# Designing an antibody Fv against RsfS

The target was the bacterial ribosomal silencing factor RsfS: MEGAILARRIVDLLADRQAEDILLLDIGKVTLFADYFVIASAETTRQMRALCDALDSELAKDGITPYGREGEPDSGWILLDLGDVIVHIFAPDERNFYDLEGLYRAATPVVRIQ

The starting Fv, with heavy (HC) and light (LC) chains each numbered sequentially: VH: EVQLQQSGAELVRPGASVKLSCTASGFTLTDYYLHWVKQRPEQGLEWIGRIYPSNGNTEYDPSFQGKATITADTSSNTAYLELSSLTSEDTAVYYCTRMNIQLGGAADYWGQGTSVTVSS VL: DIQMTQSPASLSASVGETVTITCRASGNISFNRAWYQQKQGKSPQLLVYNTNYLADGVPSRFSGSGSGTQYSLKINSLQPEDFGSYYCQHVGFKPPFTFGGGTKLEVK

A model of the two together, with the target as the first chain:
Amino acid sequence: MEGAILARRIVDLLADRQAEDILLLDIGKVTLFADYFVIASAETTRQMRALCDALDSELAKDGITPYGREGEPDSGWILLDLGDVIVHIFAPDERNFYDLEGLYRAATPVVRIQ
Amino acid sequence: EVQLQQSGAELVRPGASVKLSCTASGFTLTDYYLHWVKQRPEQGLEWIGRIYPSNGNTEYDPSFQGKATITADTSSNTAYLELSSLTSEDTAVYYCTRMNIQLGGAADYWGQGTSVTVSS
Amino acid sequence: DIQMTQSPASLSASVGETVTITCRASGNISFNRAWYQQKQGKSPQLLVYNTNYLADGVPSRFSGSGSGTQYSLKINSLQPEDFGSYYCQHVGFKPPFTFGGGTKLEVK
């Protein structure tokens, strides 16, 4: 699956599952390791777990095996490595603390769903 | 053109504190994470912690909690590492390094190192 | 926490030989994999990032590779300037950024 198509599908899944402040960044011109970030917030540990379960289920249907994962729902930050696409799901406090959006301010926003 | 210039060698007594500096040139410190790394004589590299100078947020390896304090002064493009309650285990060379986010966080530039010797 | 197991701890080789150094991480994220060279009395220098990309100025006799939790640094046709210490590191966004234990590469 092409990275752009995969990234938009993940945005749609997260939006359908009520993730907040979803941001798709095109990082391909400012990094050498991936093409897209998908960044979203989950208000509670329960919601974060539900989002991760939905991603796991949907990726399995498409035959997509992640290269790797870091973090657990109660850690406030889940990172999922899909190769060309990196998914970040944050608790709101952790999102502000780490400020990936500021760090990658030279990247191009493609989609933002508040 | 990119340089990380570290302060000079320190000879200090046990129980004292020391504050090391790392001044960046050729880039703006607030654009990067800056990390500190410890290397004891004839030993490997140990990650101490990092600072994001844009907002001052820090994180430390658990083994350096309470030992190390990392700060930055963005107006002077300088980061600092303070080590407290020094013991002989703190005798080491301390490096500052720039983690390059465009390279996935790899440390692309290193300071020359500052030697700290703790002796009675 | 990410644990980094680097092997071997020391390695003796002759100029012209090919050597491989291995690092095992508890995670398998490819961009989190970097290698550094440290010559005696000098600061470490970046060799490889994102598993298999060479840093600027690194000779092509160096190569990185990896799959799953294991990744390697290979040095083809060793030159005298290649002797020294080598470290893998877990890099990326989520700390801690742990180093492997190191490999001292010495002339035989």

All structures and binding effects described here were computed, not measured.

Design 1. With LC S30D + Y49L, predicted affinity fell below that of the starting Fv, the first template. Framework LC Tyr49 had rested against target Leu32; leucine lost that contact, though LC Tyr53 picked it up. LC Asp30, like the serine before it, only grazed target Asp81, but the neighboring negative charges may have repelled each other.

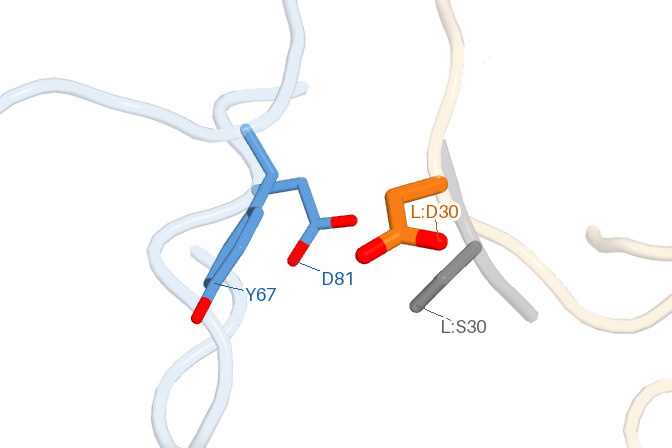
LC S30D near target Tyr67 and Asp81, with the old side chain gray, the new one orange and target residues blue. In every panel, a dashed line is a polar contact in that particular model; the text counts only contacts that most of the models share.

Design 2. With HC I101P + G105L in place, the Fv was predicted to bind far better, and it became the template. In CDR-H3, proline kept isoleucine's packing against target Leu103 and Tyr104 and its backbone hydrogen bond to Tyr104. HC Leu105 brushed the same pair, where glycine had made no steady contact. CDR-H2 gained contacts, while some to target Leu32 and Phe33 disappeared. A stiffer loop may have seated the Fv differently, but neither edit was tested alone.

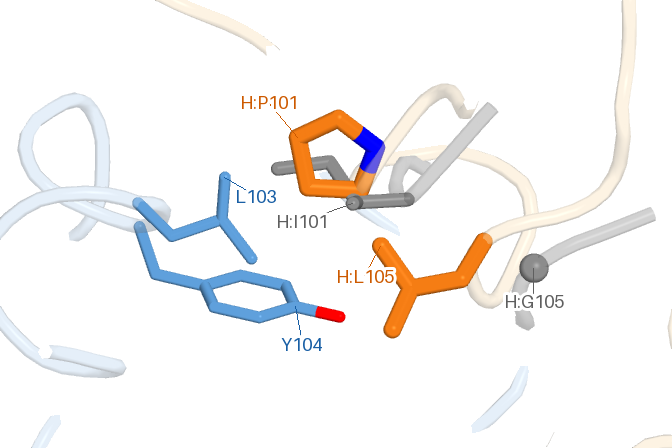
HC I101P + G105L beside target Leu103 and Tyr104.

Design 3. The Fv carrying HC G104A + LC F31R outperformed the template in predicted binding and replaced it. In CDR-L1, phenylalanine had lain against target Phe33, Asp81 and Ile86. Arginine formed a salt bridge with Asp81 and hydrogen bonds to the target backbone at Phe33 and Gly83, plausibly a better match for an acidic spot. HC Ala104 also turned glycine's glancing contact with target Phe33 into packing, so either edit could have helped.

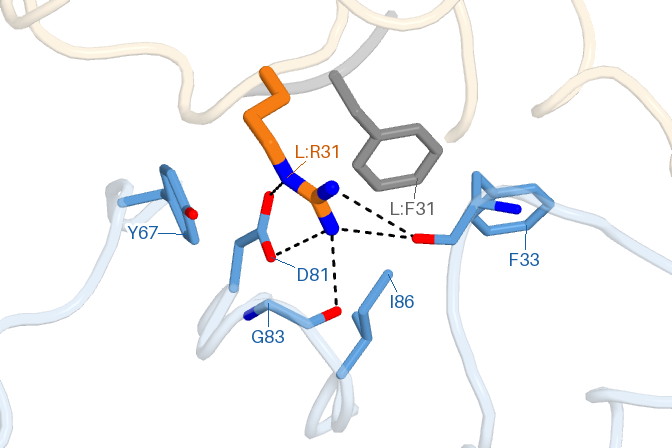
LC F31R among target Phe33, Tyr67, Asp81, Gly83 and Ile86.

Design 4. The LC N32H + N50F mutant was expected to bind about as well as the template, which was retained. LC His32 traded asparagine's hydrogen bond to target Glu70 for packing against Glu70 and Leu79, perhaps an even exchange. In CDR-L2, phenylalanine met target Phe33 just as asparagine had.

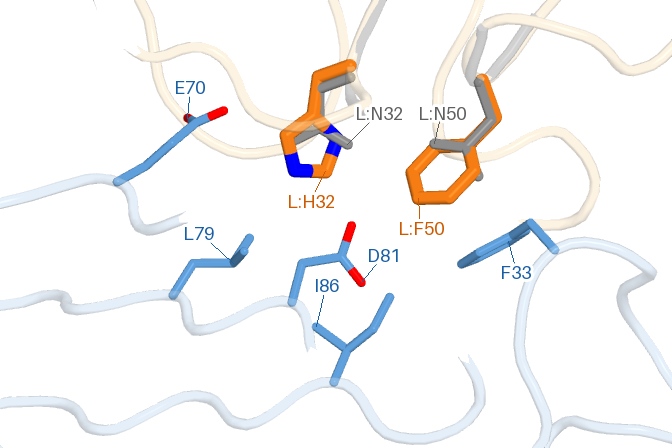
LC N32H + N50F with target Phe33, Glu70 and Leu79.

Design 5. For HC A104E + LC F93E, computed binding was far worse than the template's. LC Phe93, in CDR-L3, had nestled among target Phe33, Phe37, Trp77, Leu79, His88, Leu100 and Tyr104. Glutamate packed against only Trp77 and Leu100, with a hydrogen bond to Tyr104. HC Glu104 still lay against target Phe33. Both edits put charge on largely hydrophobic surface, where shedding water was probably costly.

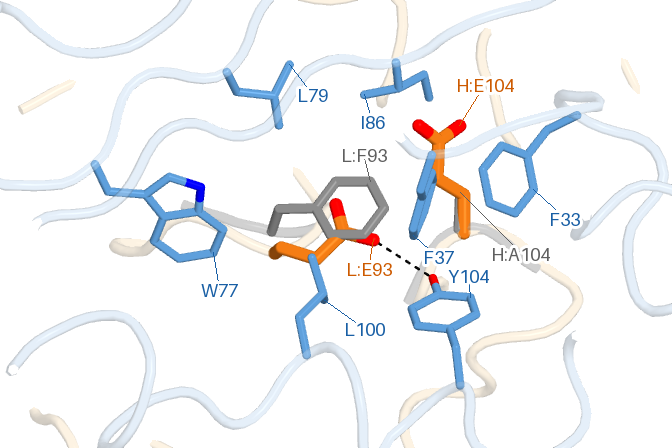
HC A104E + LC F93E with target Phe33, Phe37, Trp77, Leu100 and Tyr104.

Design 6. With LC S30T + F97H, predicted affinity decreased. Threonine kept serine's contacts with target Gly68, Glu70 and Asp81 and added Leu79, while LC residue 97 made no steady target contact in either form. Elsewhere, some contacts appeared and others vanished, including the hydrogen bond from LC Asn32 to target Glu70. These shifts did not clearly explain the drop.

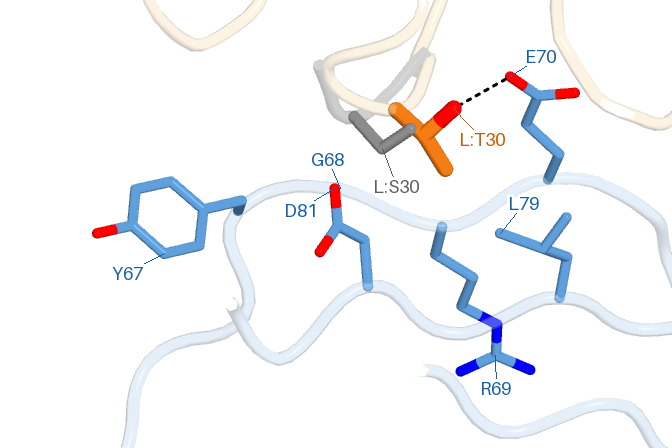
LC S30T near target Gly68, Glu70, Leu79 and Asp81.

Design 7. With LC F93L in place, modelled binding was about the same, and the template stood. Leucine held on to target Trp77 and Leu100 and reached Phe90 and Tyr98, giving up phenylalanine's other contacts. This suggested that a hydrophobic side chain could serve here without being aromatic.

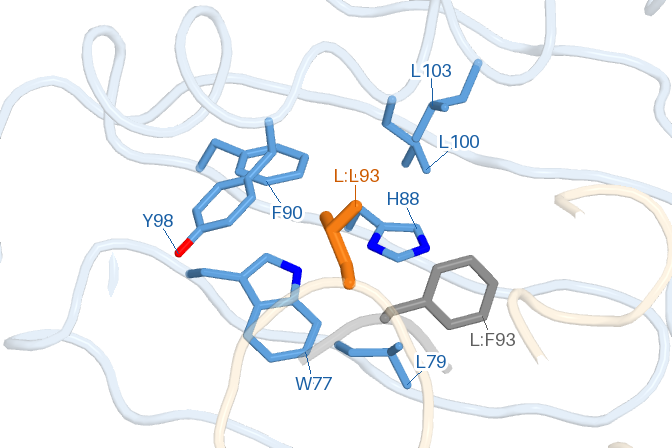
LC F93L among target Trp77, Phe90, Tyr98 and Leu100.

Design 8. The Fv carrying HC Y32H + LC Y53F roughly matched the template in predicted binding and was not kept. HC residue 32, in CDR-H1, only skimmed target Leu103 either way. In CDR-L2, LC Phe53 preserved packing against target Leu32 and Phe33 but lost tyrosine's hydrogen bond to the Leu32 backbone, which apparently mattered little.

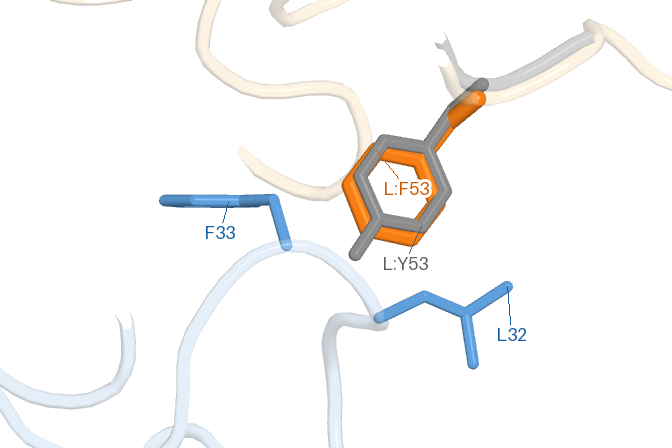
LC Y53F beside target Leu32 and Phe33.

Design 9. The LC K94I mutant was expected to bind more tightly than the template, and took its place. This CDR-L3 lysine had lain along target Glu70, Gly71 and Trp77 without forming a salt bridge. Isoleucine kept those contacts and added target Ile78, so the site seemed to reward hydrophobic packing more than positive charge.

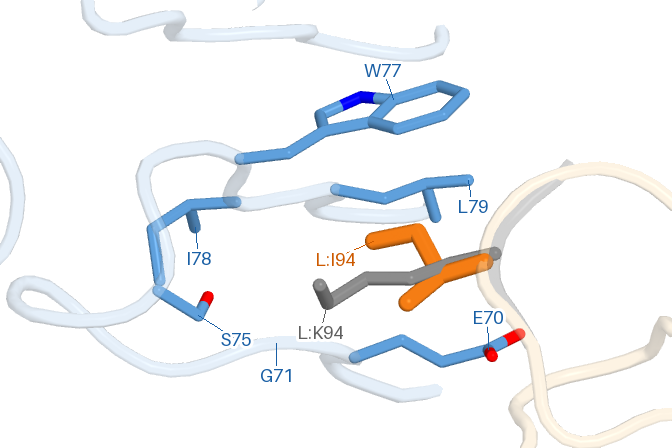
LC K94I with target Glu70, Gly71, Trp77 and Ile78.

Design 10. For HC Y52W + T58I, both in CDR-H2, computed binding was about equal to the template's, so neither edit was adopted. Tryptophan sat against target Asp99 and Leu103 as tyrosine had, swapping a hydrogen bond to the Leu103 backbone for a perhaps equivalent one to Asp99. HC residue 58 remained at the fringe of target Phe97.

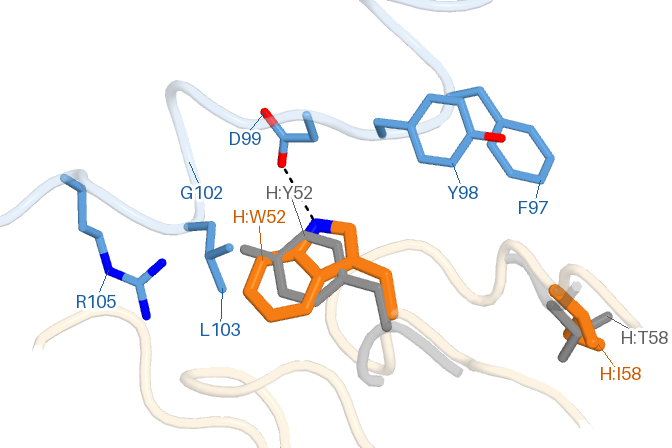
HC Y52W + T58I near target Phe97, Asp99 and Leu103.

Design 11. With HC Y52T + LC S30L, predicted affinity declined. The smaller HC Thr52 gave up tyrosine's packing against target Asp99 and Leu103 and its hydrogen bond to the Leu103 backbone. LC Leu30 still touched target Gly68 and Asp81 but lacked serine's hydroxyl for bonding to Glu70. Either loss could have been responsible.

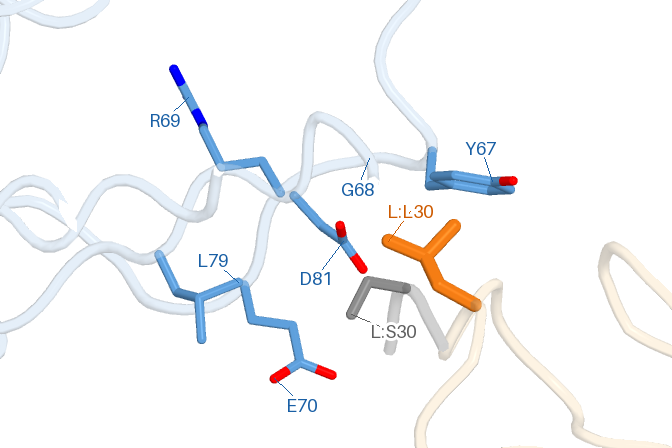
LC S30L near target Gly68, Glu70 and Asp81.

Design 12. With HC E59R + A104V in place, the Fv was predicted to bind far worse. Local contacts did not explain this: the CDR-H2 arginine kept glutamate's hydrogen bond to target Tyr98 and added a salt bridge to Glu94, while valine, like alanine, met target Phe33. However, HC Tyr52, LC Arg31 and LC His90 each lost hydrogen bonding to the target, hinting that added bulk had shifted the interface.

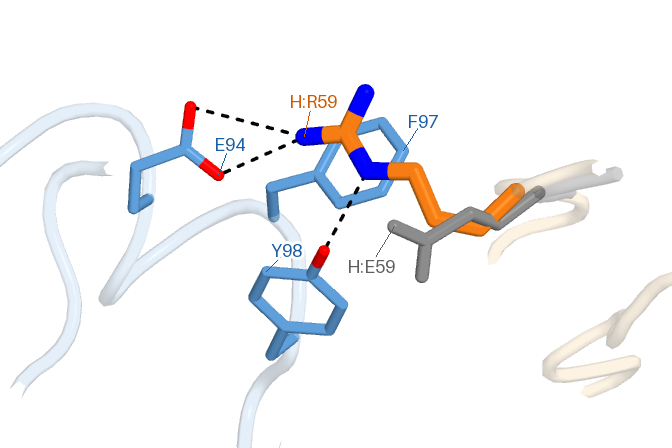
HC E59R beside target Glu94, Phe97 and Tyr98.

Design 13. The Fv carrying HC T58R + P101G underperformed the template in predicted binding. HC residue 58 still hardly reached target Phe97. HC Gly101 kept the backbone hydrogen bond to target Tyr104 but lost proline's packing against Leu103 and Tyr104. That loss, perhaps with a looser loop, seemed the likelier cause.

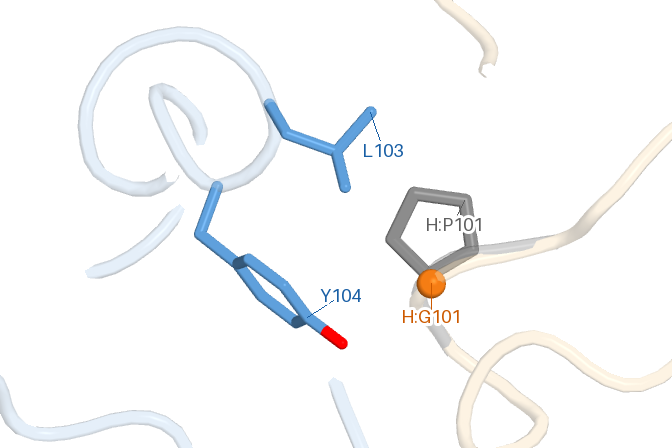
HC P101G beside target Leu103 and Tyr104.

Design 14. The LC N50F mutant was expected to bind much as the template did, and asparagine stayed. As in design 4, either side chain leaned on target Phe33. Any benefit from the ring may have been offset by contacts lost at LC Ser30 and Arg31.

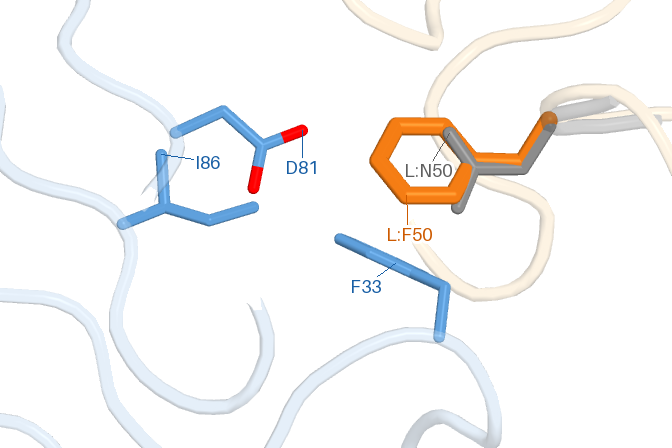
LC N50F with target Phe33, Asp81 and Ile86.

Design 15. For HC P101R + L105Y, computed binding was far worse than the template's. Proline and leucine had both pressed against target Leu103, and proline against Tyr104 too. The mutant could not be placed reliably on the target, so there were no new contacts to interpret. The larger side chains may have disrupted CDR-H3's fit.

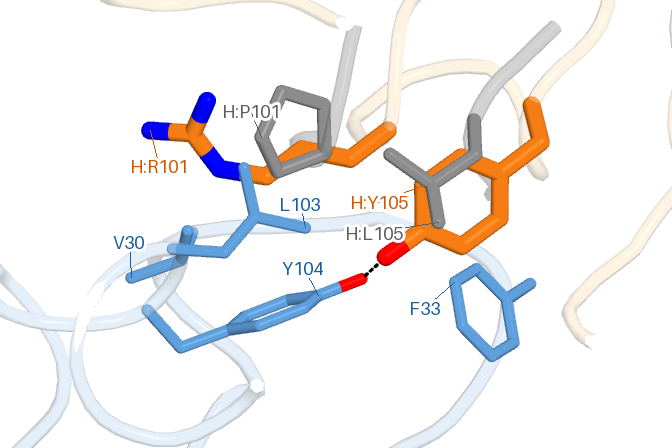
HC P101R + L105Y with target Val30, Phe33, Leu103 and Tyr104.

Design 16. With LC R31S, predicted affinity dropped. Serine hydrogen-bonded to target Asp81, but arginine's salt bridge was gone, along with its packing against target Tyr67 and its bonds to the Phe33 and Gly83 backbones. This single edit suggested that arginine's charge and reach were valuable here.

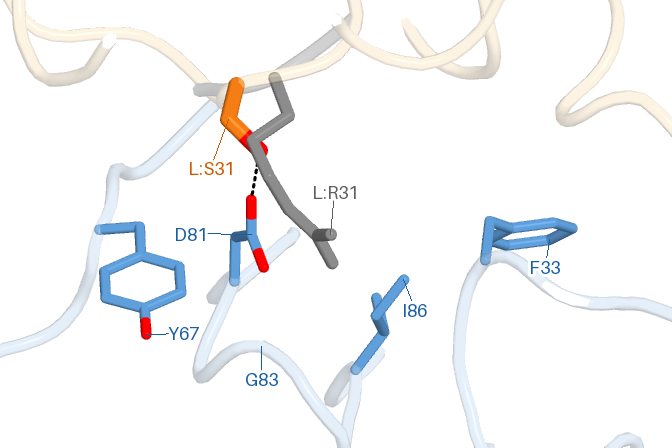
LC R31S among target Phe33, Tyr67, Asp81 and Gly83.

The best overall was design 9, which carried HC I101P + G104A + G105L and LC F31R + K94I. It had a confidently modelled interface and was predicted to bind far better than the starting Fv.

Its sequence: VH: EVQLQQSGAELVRPGASVKLSCTASGFTLTDYYLHWVKQRPEQGLEWIGRIYPSNGNTEYDPSFQGKATITADTSSNTAYLELSSLTSEDTAVYYCTRMNPQLALAADYWGQGTSVTVSS VL: DIQMTQSPASLSASVGETVTITCRASGNISRNRAWYQQKQGKSPQLLVYNTNYLADGVPSRFSGSGSGTQYSLKINSLQPEDFGSYYCQHVGFIPPFTFGGGTKLEVK

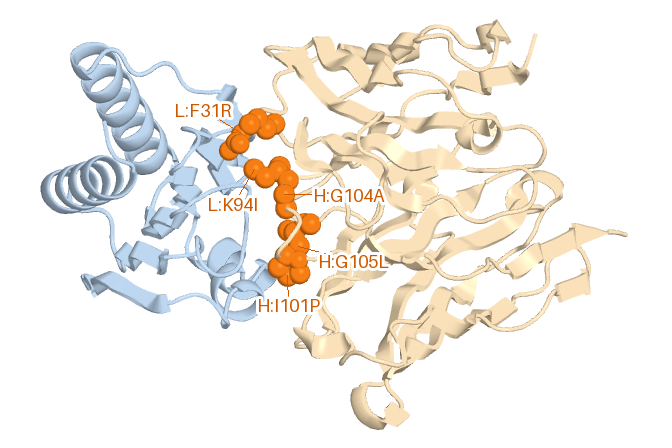
The final complex, with the target pale blue, the Fv pale orange and side chains that differ from the start as orange spheres.

The predictions favored hydrophobic side chains against the RsfS surface formed by Phe33, Trp77, Leu103 and Tyr104. That meant phenylalanine or leucine at LC 93, isoleucine at LC 94, and the combination of HC Pro101, Ala104 and Leu105. At the target's acidic Asp81 and Glu70, they favored polar partners: LC Arg31 for the former, and hydrogen bonds from LC Ser30, Asn32 and His90 for the latter, though histidine was tolerated at LC 32. An aromatic ring at HC 52, together with HC Tyr33, Asn57 and Glu59, covered the target stretch from Phe97 to Leu103, while HC Asp31 paired with target Arg105.

The predictions disfavored serine at LC 31. From paired edits only, they also argued against acids on the hydrophobic patch, side chains larger than alanine at HC 104, glycine or arginine at HC 101, threonine at HC 52, arginine at HC 59, and replacing LC Ser30. A new contact at one position was no guarantee of better predicted binding, especially when hydrogen bonds elsewhere were lost.